# Designing a minibinder against a Chloroflexota nucleotidyltransferase

This site on a Chloroflexota nucleotidyltransferase posed a mixed chemical problem: a leucine-rich helix lay alongside a strand with backbone groups available for hydrogen bonding, bordered by arginines and aspartates. A 78-residue, three-helix minibinder had to accommodate both nonpolar and charged surfaces. Every structure and binding effect described here was a computational prediction, not a measurement.

Target sequence: MNNPTKQALTLDDLRGLRGQILAIVARNKAEDVRVFGSVARGEATPESDVDFLVTFQPGASLYDLSGLVLDLKELLGCDVNVVSDHPGLRERFRRRIMRDAVPL

Starting binder: QEERYSFSLLLFYLASPYPEVEPATPEYRRRAREIGERYKRAAKEAKSKEELFEALEELARELYEAIMENEERLARAQ

Predicted starting complex, target first:
């Protein structure tokens, strides 16, 4: 069965799914989710990935990253990129993300 | 074994487009970029959480090796 639409996801679409996104984020040991990139700028196309910035809780592992990526892909029906906000993230890159980033 | 690059630290490297290694040799930059591209491909193609996790574990080991090789090259340049 084809999806009913091939439209780009918008920030409003993501906010309509906020409860489900937050549940996915929490069960994969992350918090403080923000959206950045083309969706946050209102420039997404149907082929665009959705970019998320999250903070992983202490004790998170690569399994939690794997679960977060796949659970978000399943919910949203598109590819996602997850960036971990952590002390080692390069400051210039973090600053670029935060220019666009909006809380969900 | 030496715990300098713990599993938790490698999680942060893999979820970051720019690993926290400085100074970085050109060889390290090239290898780190290849690892990042393989992560993106694995994330697109994996059919289960277990499959993606196994791929990420392999990439984390490769990243650890790249970091150690970078440190060794820098030490020899002294």
């Amino acid at each position: 069965m084809n999806n009913p639409t091939k439209q780009a996801l918008t920030l409003d679409d993501l906010r309509g799914l906020r409860g489900q996104i937050l549940a996915i984020v929490a069960r994969n040991k992350a918090e403080d989710v923000r959206v950045f990139g083309s969706v946050a700028r209102g420039e997404a196309t149907p082929e665009s990935d959705v970019d998320f910035l999250v903070t992983f809780q202490p004790g998170a592992s690569l399994y939690d990253l794997s679960g977060l990526v796949l659970d978000l892909k399943e919910l949203l029906g598109c590819d996602v990129n997850v960036v971990s906000d952590h002390p080692g993230l390069r400051e210039r890159f973090r600053r670029r993300i935060m220019r666009d980033a909006v809380p969900l | 074994q030496e715990e300098r690059y713990s599993f938790s630290l490698l999680l942060f490297y893999l979820a970051s487009p720019y690993p926290e290694v400085e100074p970085a040799t050109p060889e390290y930059r090239r290898r780190a970029r290849e690892i990042g591209e393989r992560y993106k491909r694995a994330a697109k193609e994996a059919k289960s959480k277990e499959e993606l996790f196994e791929a990420l574990e392999e990439l984390a080991r490769e990243l650890y090796e790249a970091i150690m090789e970078n440190e060794e090259r820098l030490a020899r340049a002294q």

Each variant was built on, and compared with, the best design so far. All replacements were in the binder.

## E22Q and A60L

Loop residue E22 formed a salt bridge with target R90, while A60 in helix 3 grazed target L62. The variant ranked lower. L60 packed against target L62, but Q22 had no stable partner. Losing the charge pair may have contributed, though the two effects were not separated.

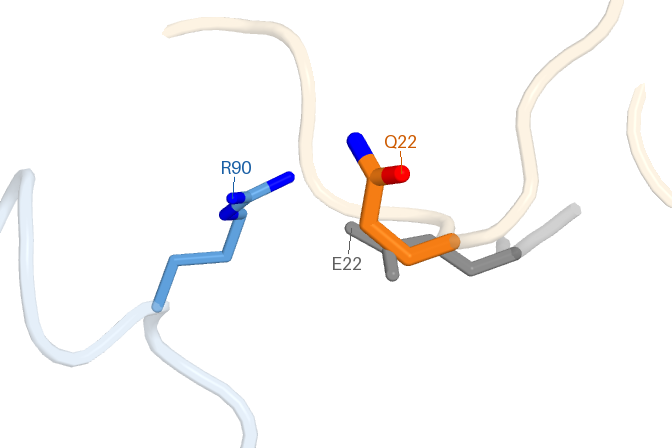
E22Q near target R90, with the old side chain gray, the new one orange and target residues blue. Only one of the repeated predictions is pictured each time, with dashes for its possible hydrogen bonds; the discussion ignores those that don't recur across predictions.

## P17L, Y18L, A46V and F53Y

Loop residues P17 and Y18 rested on target F93, and A46 brushed target L70. F53 in helix 3 lay against target L62 and Y63, with a backbone hydrogen bond to S66. These replacements were predicted to be highly damaging. No reliable binding arrangement emerged, leaving the cause unresolved.

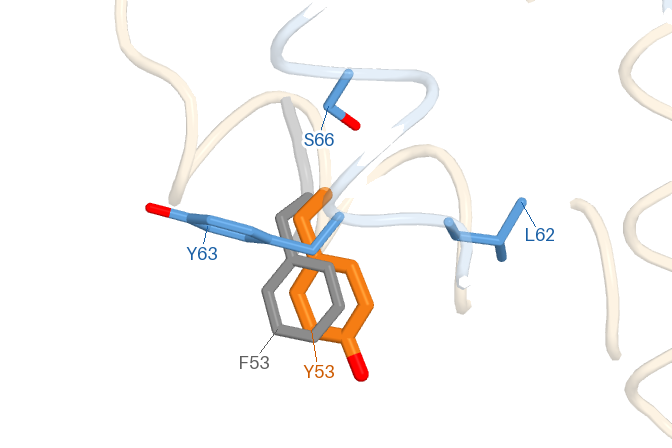
F53Y beside target L62, Y63 and S66.

## L11P, L52W, L56K and A60E

L11 in helix 1 covered target A60, S61, L62 and L65. In helix 3, L52 met target S66, V69 and L70, L56 met target L62 and L65, and A60 skimmed target L62. The combination ranked far lower and could not be placed with confidence. A helix-breaking proline, a bulky tryptophan and charges facing leucines were all plausible liabilities.

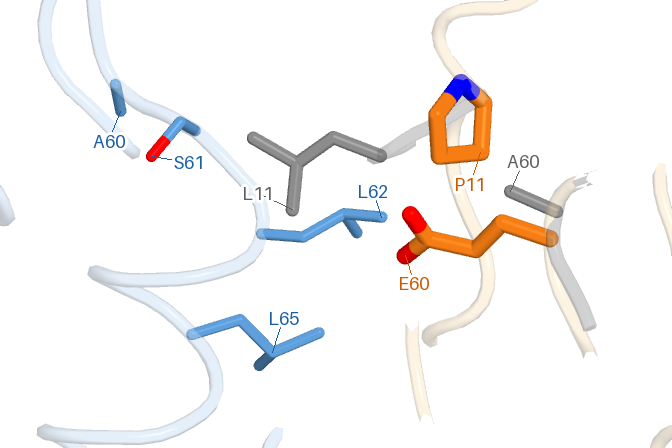
L11P and A60E overlaid on the earlier pose, with target A60, S61, L62 and L65.

## F7Y, L11F, L14G and F53M

F7, L11 and L14 in helix 1 all touched target L62, as did F53. Replacing them together was predicted to be damaging. The binder shifted, and although M53 kept the old contacts, Y7, F11 and G14 found no lasting ones. Helix 1 had probably lost its fit against the nonpolar surface.

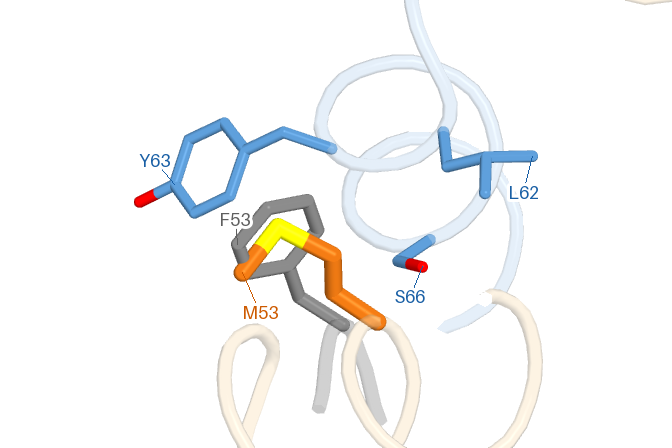
F53M with target L62, Y63 and S66.

## E22T and F53L

E22 paired with target R90, and the F53 ring leaned on target L62 and Y63. This pair was predicted to be tolerated, with little change in rank, and was not kept. T22 lost the salt bridge, while L53 still met both target residues. Neither that bridge nor an aromatic ring at position 53 appeared essential.

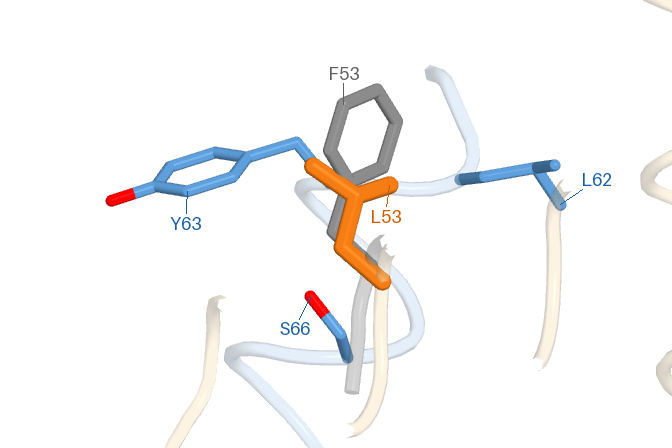
F53L against target L62, Y63 and S66.

## F12I and P19E

F12 in helix 1 contacted target H86 through packing and a backbone hydrogen bond, and P19 lay at the edge of target R90. A lower rank followed. I12 reached target H86 and F93 without the hydrogen bond, and E19 only grazed target R96. Binder L11 and L56 both left target L62, possibly loosening the nonpolar packing.

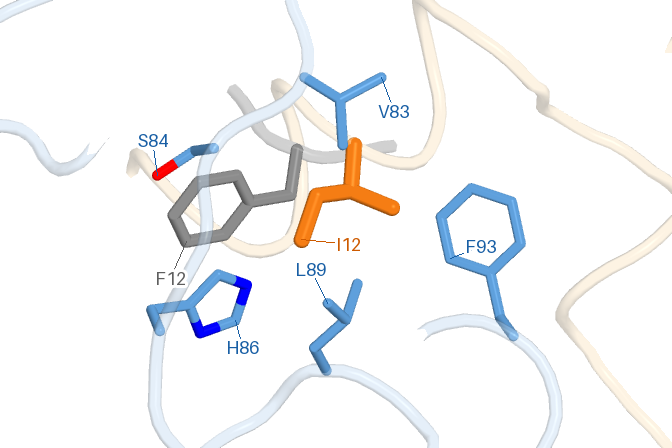
F12I near target S84, H86 and F93, with the old binder overlaid on the new pose.

## K49R and L56D

K49 in helix 3 stretched across target Y63, G67 and L70 and paired with D71, while L56 faced target L62 and L65. The prediction was severely damaging, with no dependable pose. Arginine preserved the charge, making aspartate the likelier problem, since a carboxylate is costly to bury among leucines.

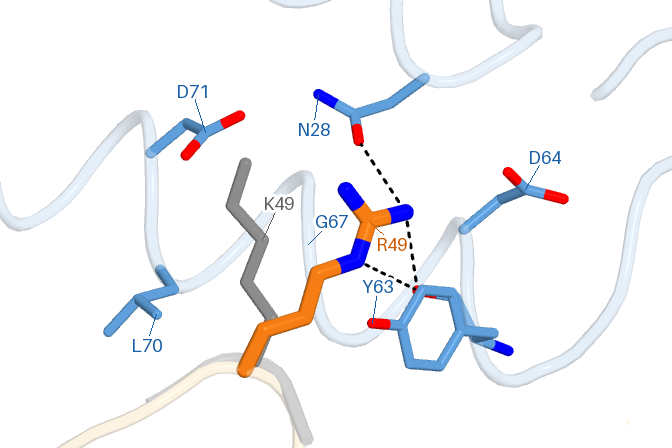
K49R near target Y63, G67, L70 and D71.

## L14I, Y18F, Y39V and K44E

L14 touched target L62, and Y18 touched target F93. In helix 2, Y39 brushed target L65, V69 and V82, while K44 lay on target D79 with a backbone hydrogen bond to K73. This variant ranked lower. I14 added contact with target L65, but F18 and V39 disengaged. E44 sat near target D49 and D79, suggesting charge repulsion.

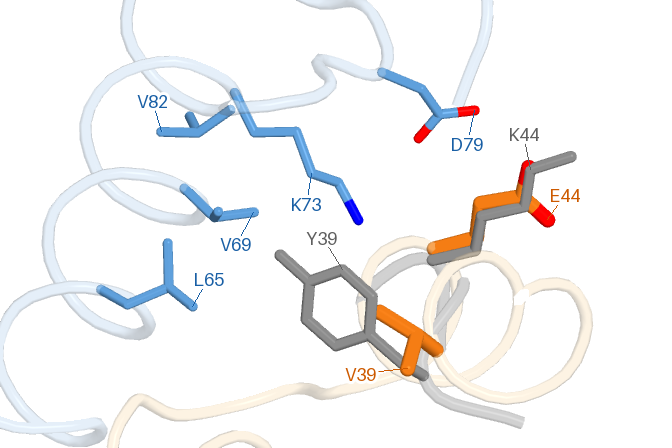
K44E and Y39V with target L65, V69, K73, D79 and V82.

## K49Q and L52E

K49 supplied the salt bridge to target D71, and L52 nestled against target S66, V69 and L70. The replacements were predicted to be very damaging, and the binder's position became uncertain. Removing a charge pair and putting an acid against nonpolar side chains could each have contributed.

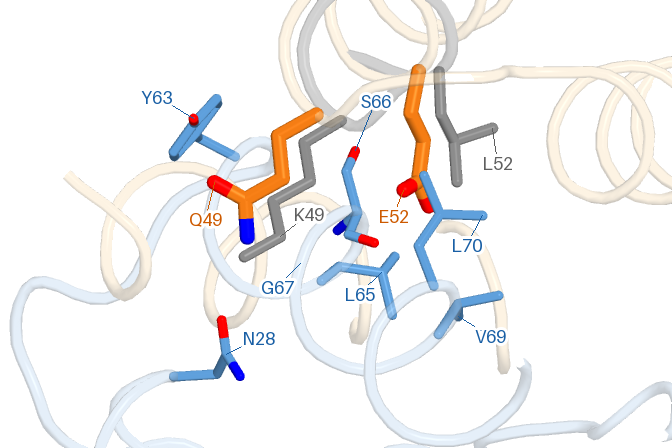
K49Q and L52E overlaid on the earlier pose, with target Y63, S66, V69 and L70.

## L14I and L52V

L14 contacted target L62, and L52 contacted target S66, V69 and L70. Together these replacements ranked far lower and yielded no trustworthy pose. I14 had previously appeared in a variant that still docked, so suspicion fell on V52, whose shorter, beta-branched side chain may have fitted poorly.

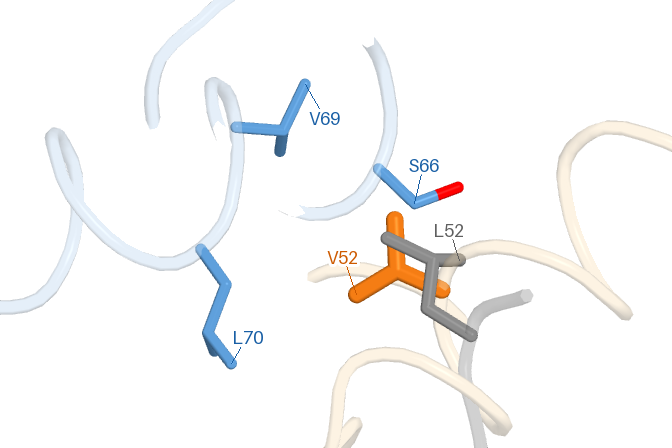
L52V facing target S66, V69 and L70.

## A43Q, E50K, L52F and L56E

A43 made a backbone hydrogen bond to target K73, and E50 hydrogen-bonded to target Y63. L52 and L56 covered the target helix from L62 to L70. The set was predicted to be strongly damaging. Q43 bonded to the backbone of target V80 and F52 kept the leucine's partners, but K50 lost target Y63. E56 bonded to target S66 yet placed charge against L62, a likely cost.

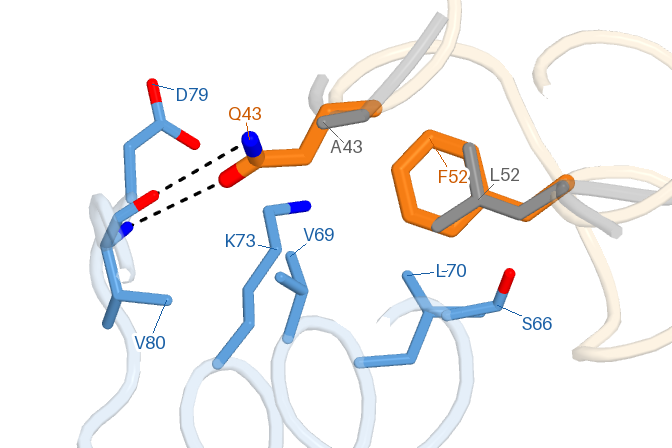
L52F and A43Q with target S66, V69, L70, K73 and V80.

## F7D and F12N

F7 lay on target S61 and L62, and F12 on target H86. The pair was predicted to be advantageous and became the best design so far. D7 had no persistent contact, whereas N12 stayed against target H86 and hydrogen-bonded to S84. Binder E20 also gained a salt bridge to target R90. Asparagine may have suited this polar strand end, although neither replacement was tested alone.

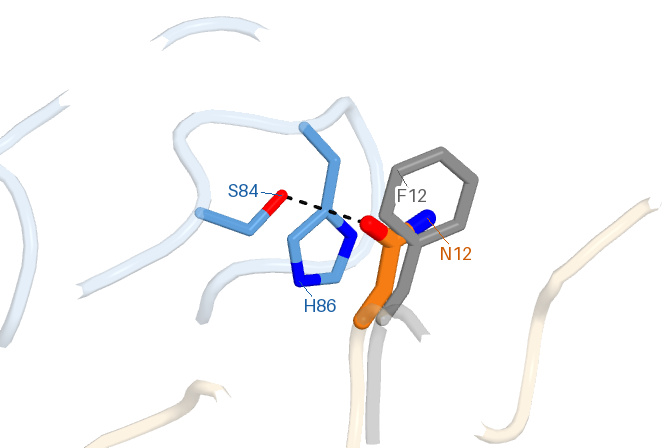
F12N beside target S84 and H86.

## N12L, A15S, E20A and E57V

N12 hydrogen-bonded to target S84, while A15 touched target L65 and paired backbone to backbone with S84. E20 paired with target R90, and E57 grazed target L62. These replacements were predicted to be tolerated, leaving the best design so far unchanged. The bonds to target S84 and R90 disappeared, but L12 and binder S16 hydrogen-bonded to target H86, perhaps compensating.

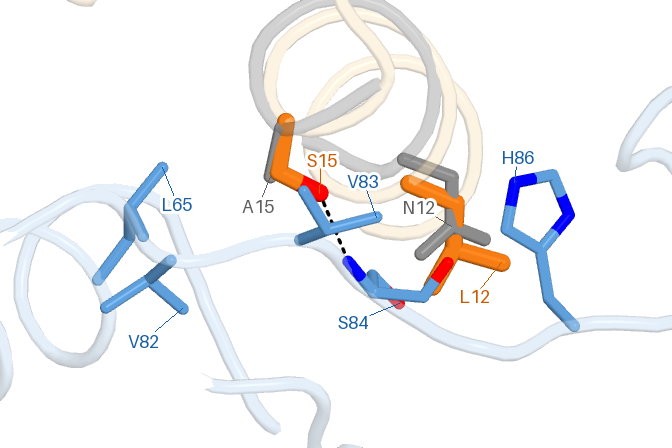
A15S and N12L with target L65, S84 and H86.

## Y5I and Y18F

Y5 had no regular target partner, and Y18 rested on target F93. The variant ranked about level and was not adopted. Neither new residue held a contact, while binder K40 gained a salt bridge to target D49. The packing of Y18 therefore seemed dispensable.

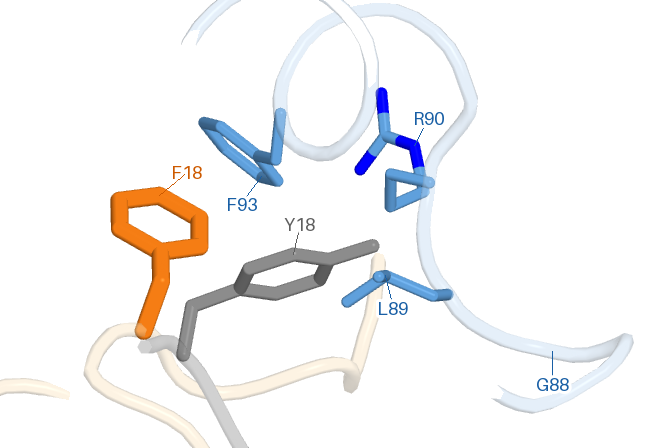
Y18F near target L89, R90 and F93.

## Y18M, K44N, E50I and L52N

Y18 met target F93, K44 met target K73 and D79, E50 bonded to target Y63, and L52 occupied the patch around target V69 and L70. The result ranked far lower, with no credible placement. Polar N52 was a plausible culprit, but the other replacements confounded that reading.

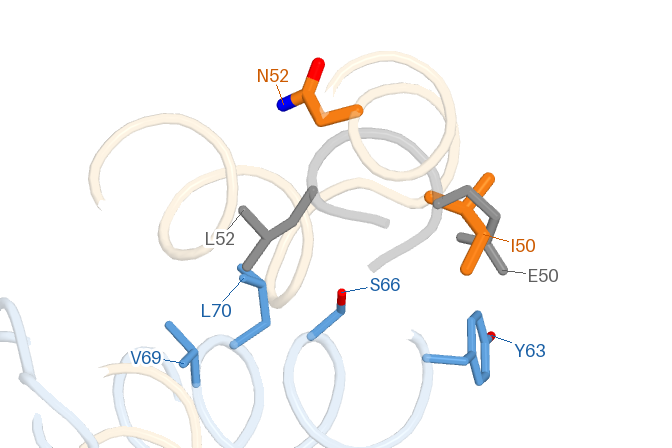
L52N and E50I overlaid on the earlier pose, with target Y63, S66, V69 and L70.

## L9G and F53A

L9 in helix 1 made no sustained target contact, while F53 spanned target L62 and Y63. This combination was predicted to be damaging. A53 retained only target Y63, and the bridge from binder E20 to target R90 was lost. Reduced cover of target L62 may have mattered, or glycine may have destabilized helix 1.

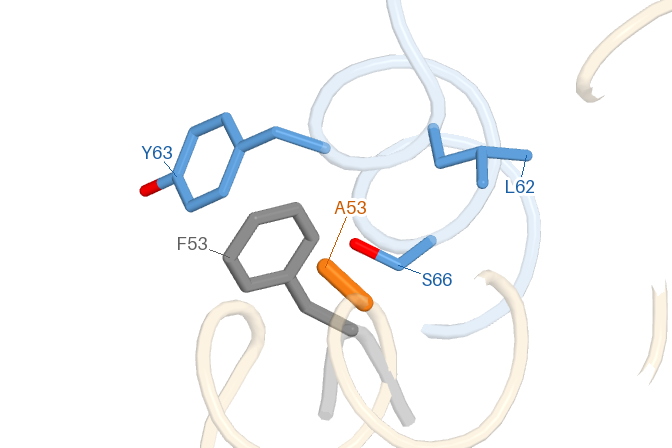
F53A with target L62, Y63 and S66.

## S8F, A15L, Y18E and F53A

S8 in helix 1 just reached target A60, and A15 contacted target L65 and S84. Y18 lay on target F93, and F53 on target L62 and Y63. The variant ranked higher, and all four replacements were carried forward.

The binder shifted, seating F8 among target F56, A60, S61, L62, L65 and S84, partly where binder L11 had been. L15 met target N81 and V83, E18 formed salt bridges with target R92 and R96, and A53 stayed on target Y63. Aromatic burial and complementary charge probably helped, and may explain why alanine was now accommodated at position 53, but no single contribution was isolated.

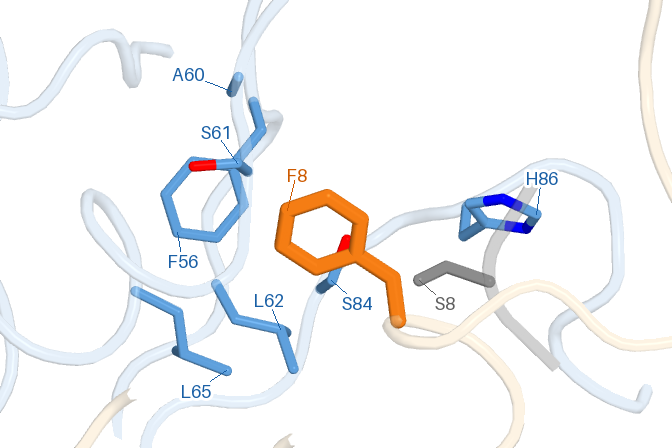
S8F among target F56, A60, L62, L65 and S84, with the old binder overlaid on the new pose.

## L9N and L52I

L9 now rested on target G88, and L52 remained against target S66, V69 and L70. Their replacement was predicted to be highly damaging. N9 moved to target H86, I52 lost target V69, and binder F8 and L11 both left target L62. As with valine, beta-branching at position 52 may have spoiled the fit, though N9 could share the blame.

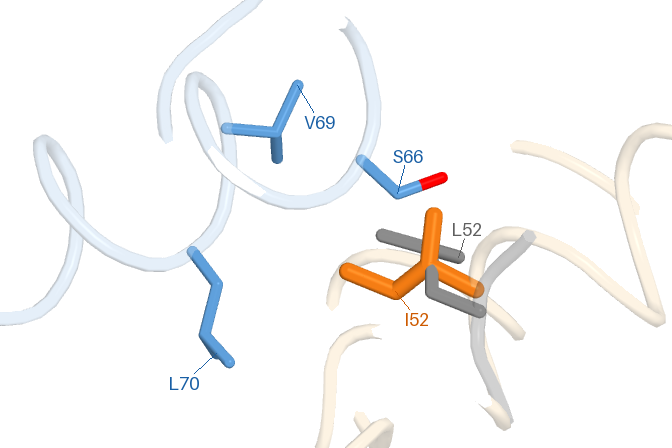
L52I beside target S66, V69 and L70.

## The final design and what the target wants

The best design overall carried F7D, S8F, F12N, A15L, Y18E and F53A. It ranked far higher than the starting binder and had a confidently predicted interface.

Final binder: QEERYSDFLLLNYLLSPEPEVEPATPEYRRRAREIGERYKRAAKEAKSKEELAEALEELARELYEAIMENEERLARAQ

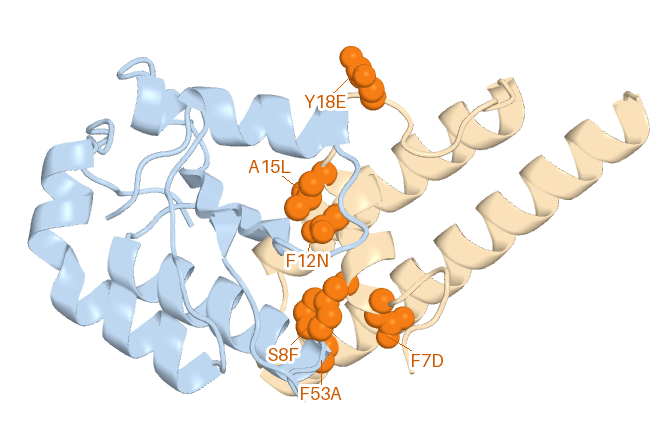
The final complex, with the target pale blue, the binder pale orange and side chains that differ from the start shown as orange spheres.

The predictions favored a nonpolar center, with binder F8 in the pocket around target F56, L62 and L65, flanked by binder L11 and L56. Binder L52 covered target V69 and L70. Every variant that replaced L52 or L56 ranked far lower, although each also carried other replacements. Position 53 accepted smaller nonpolar residues in some combinations.

Along the target strand, the favored design used binder N12 to hydrogen-bond to the backbone of target S84, and binder L15 to cover target V83. At the rim, acidic binder E18 and E22 faced the target's arginine pair, R92 and R96, while binder K40 and K44 paired with target D49 and D79. Binder E50 hydrogen-bonded to target Y63.

The predictions argued for keeping leucine at binder position 52 and avoiding charge at 56, acid at 44, and proline or glycine within helix 1.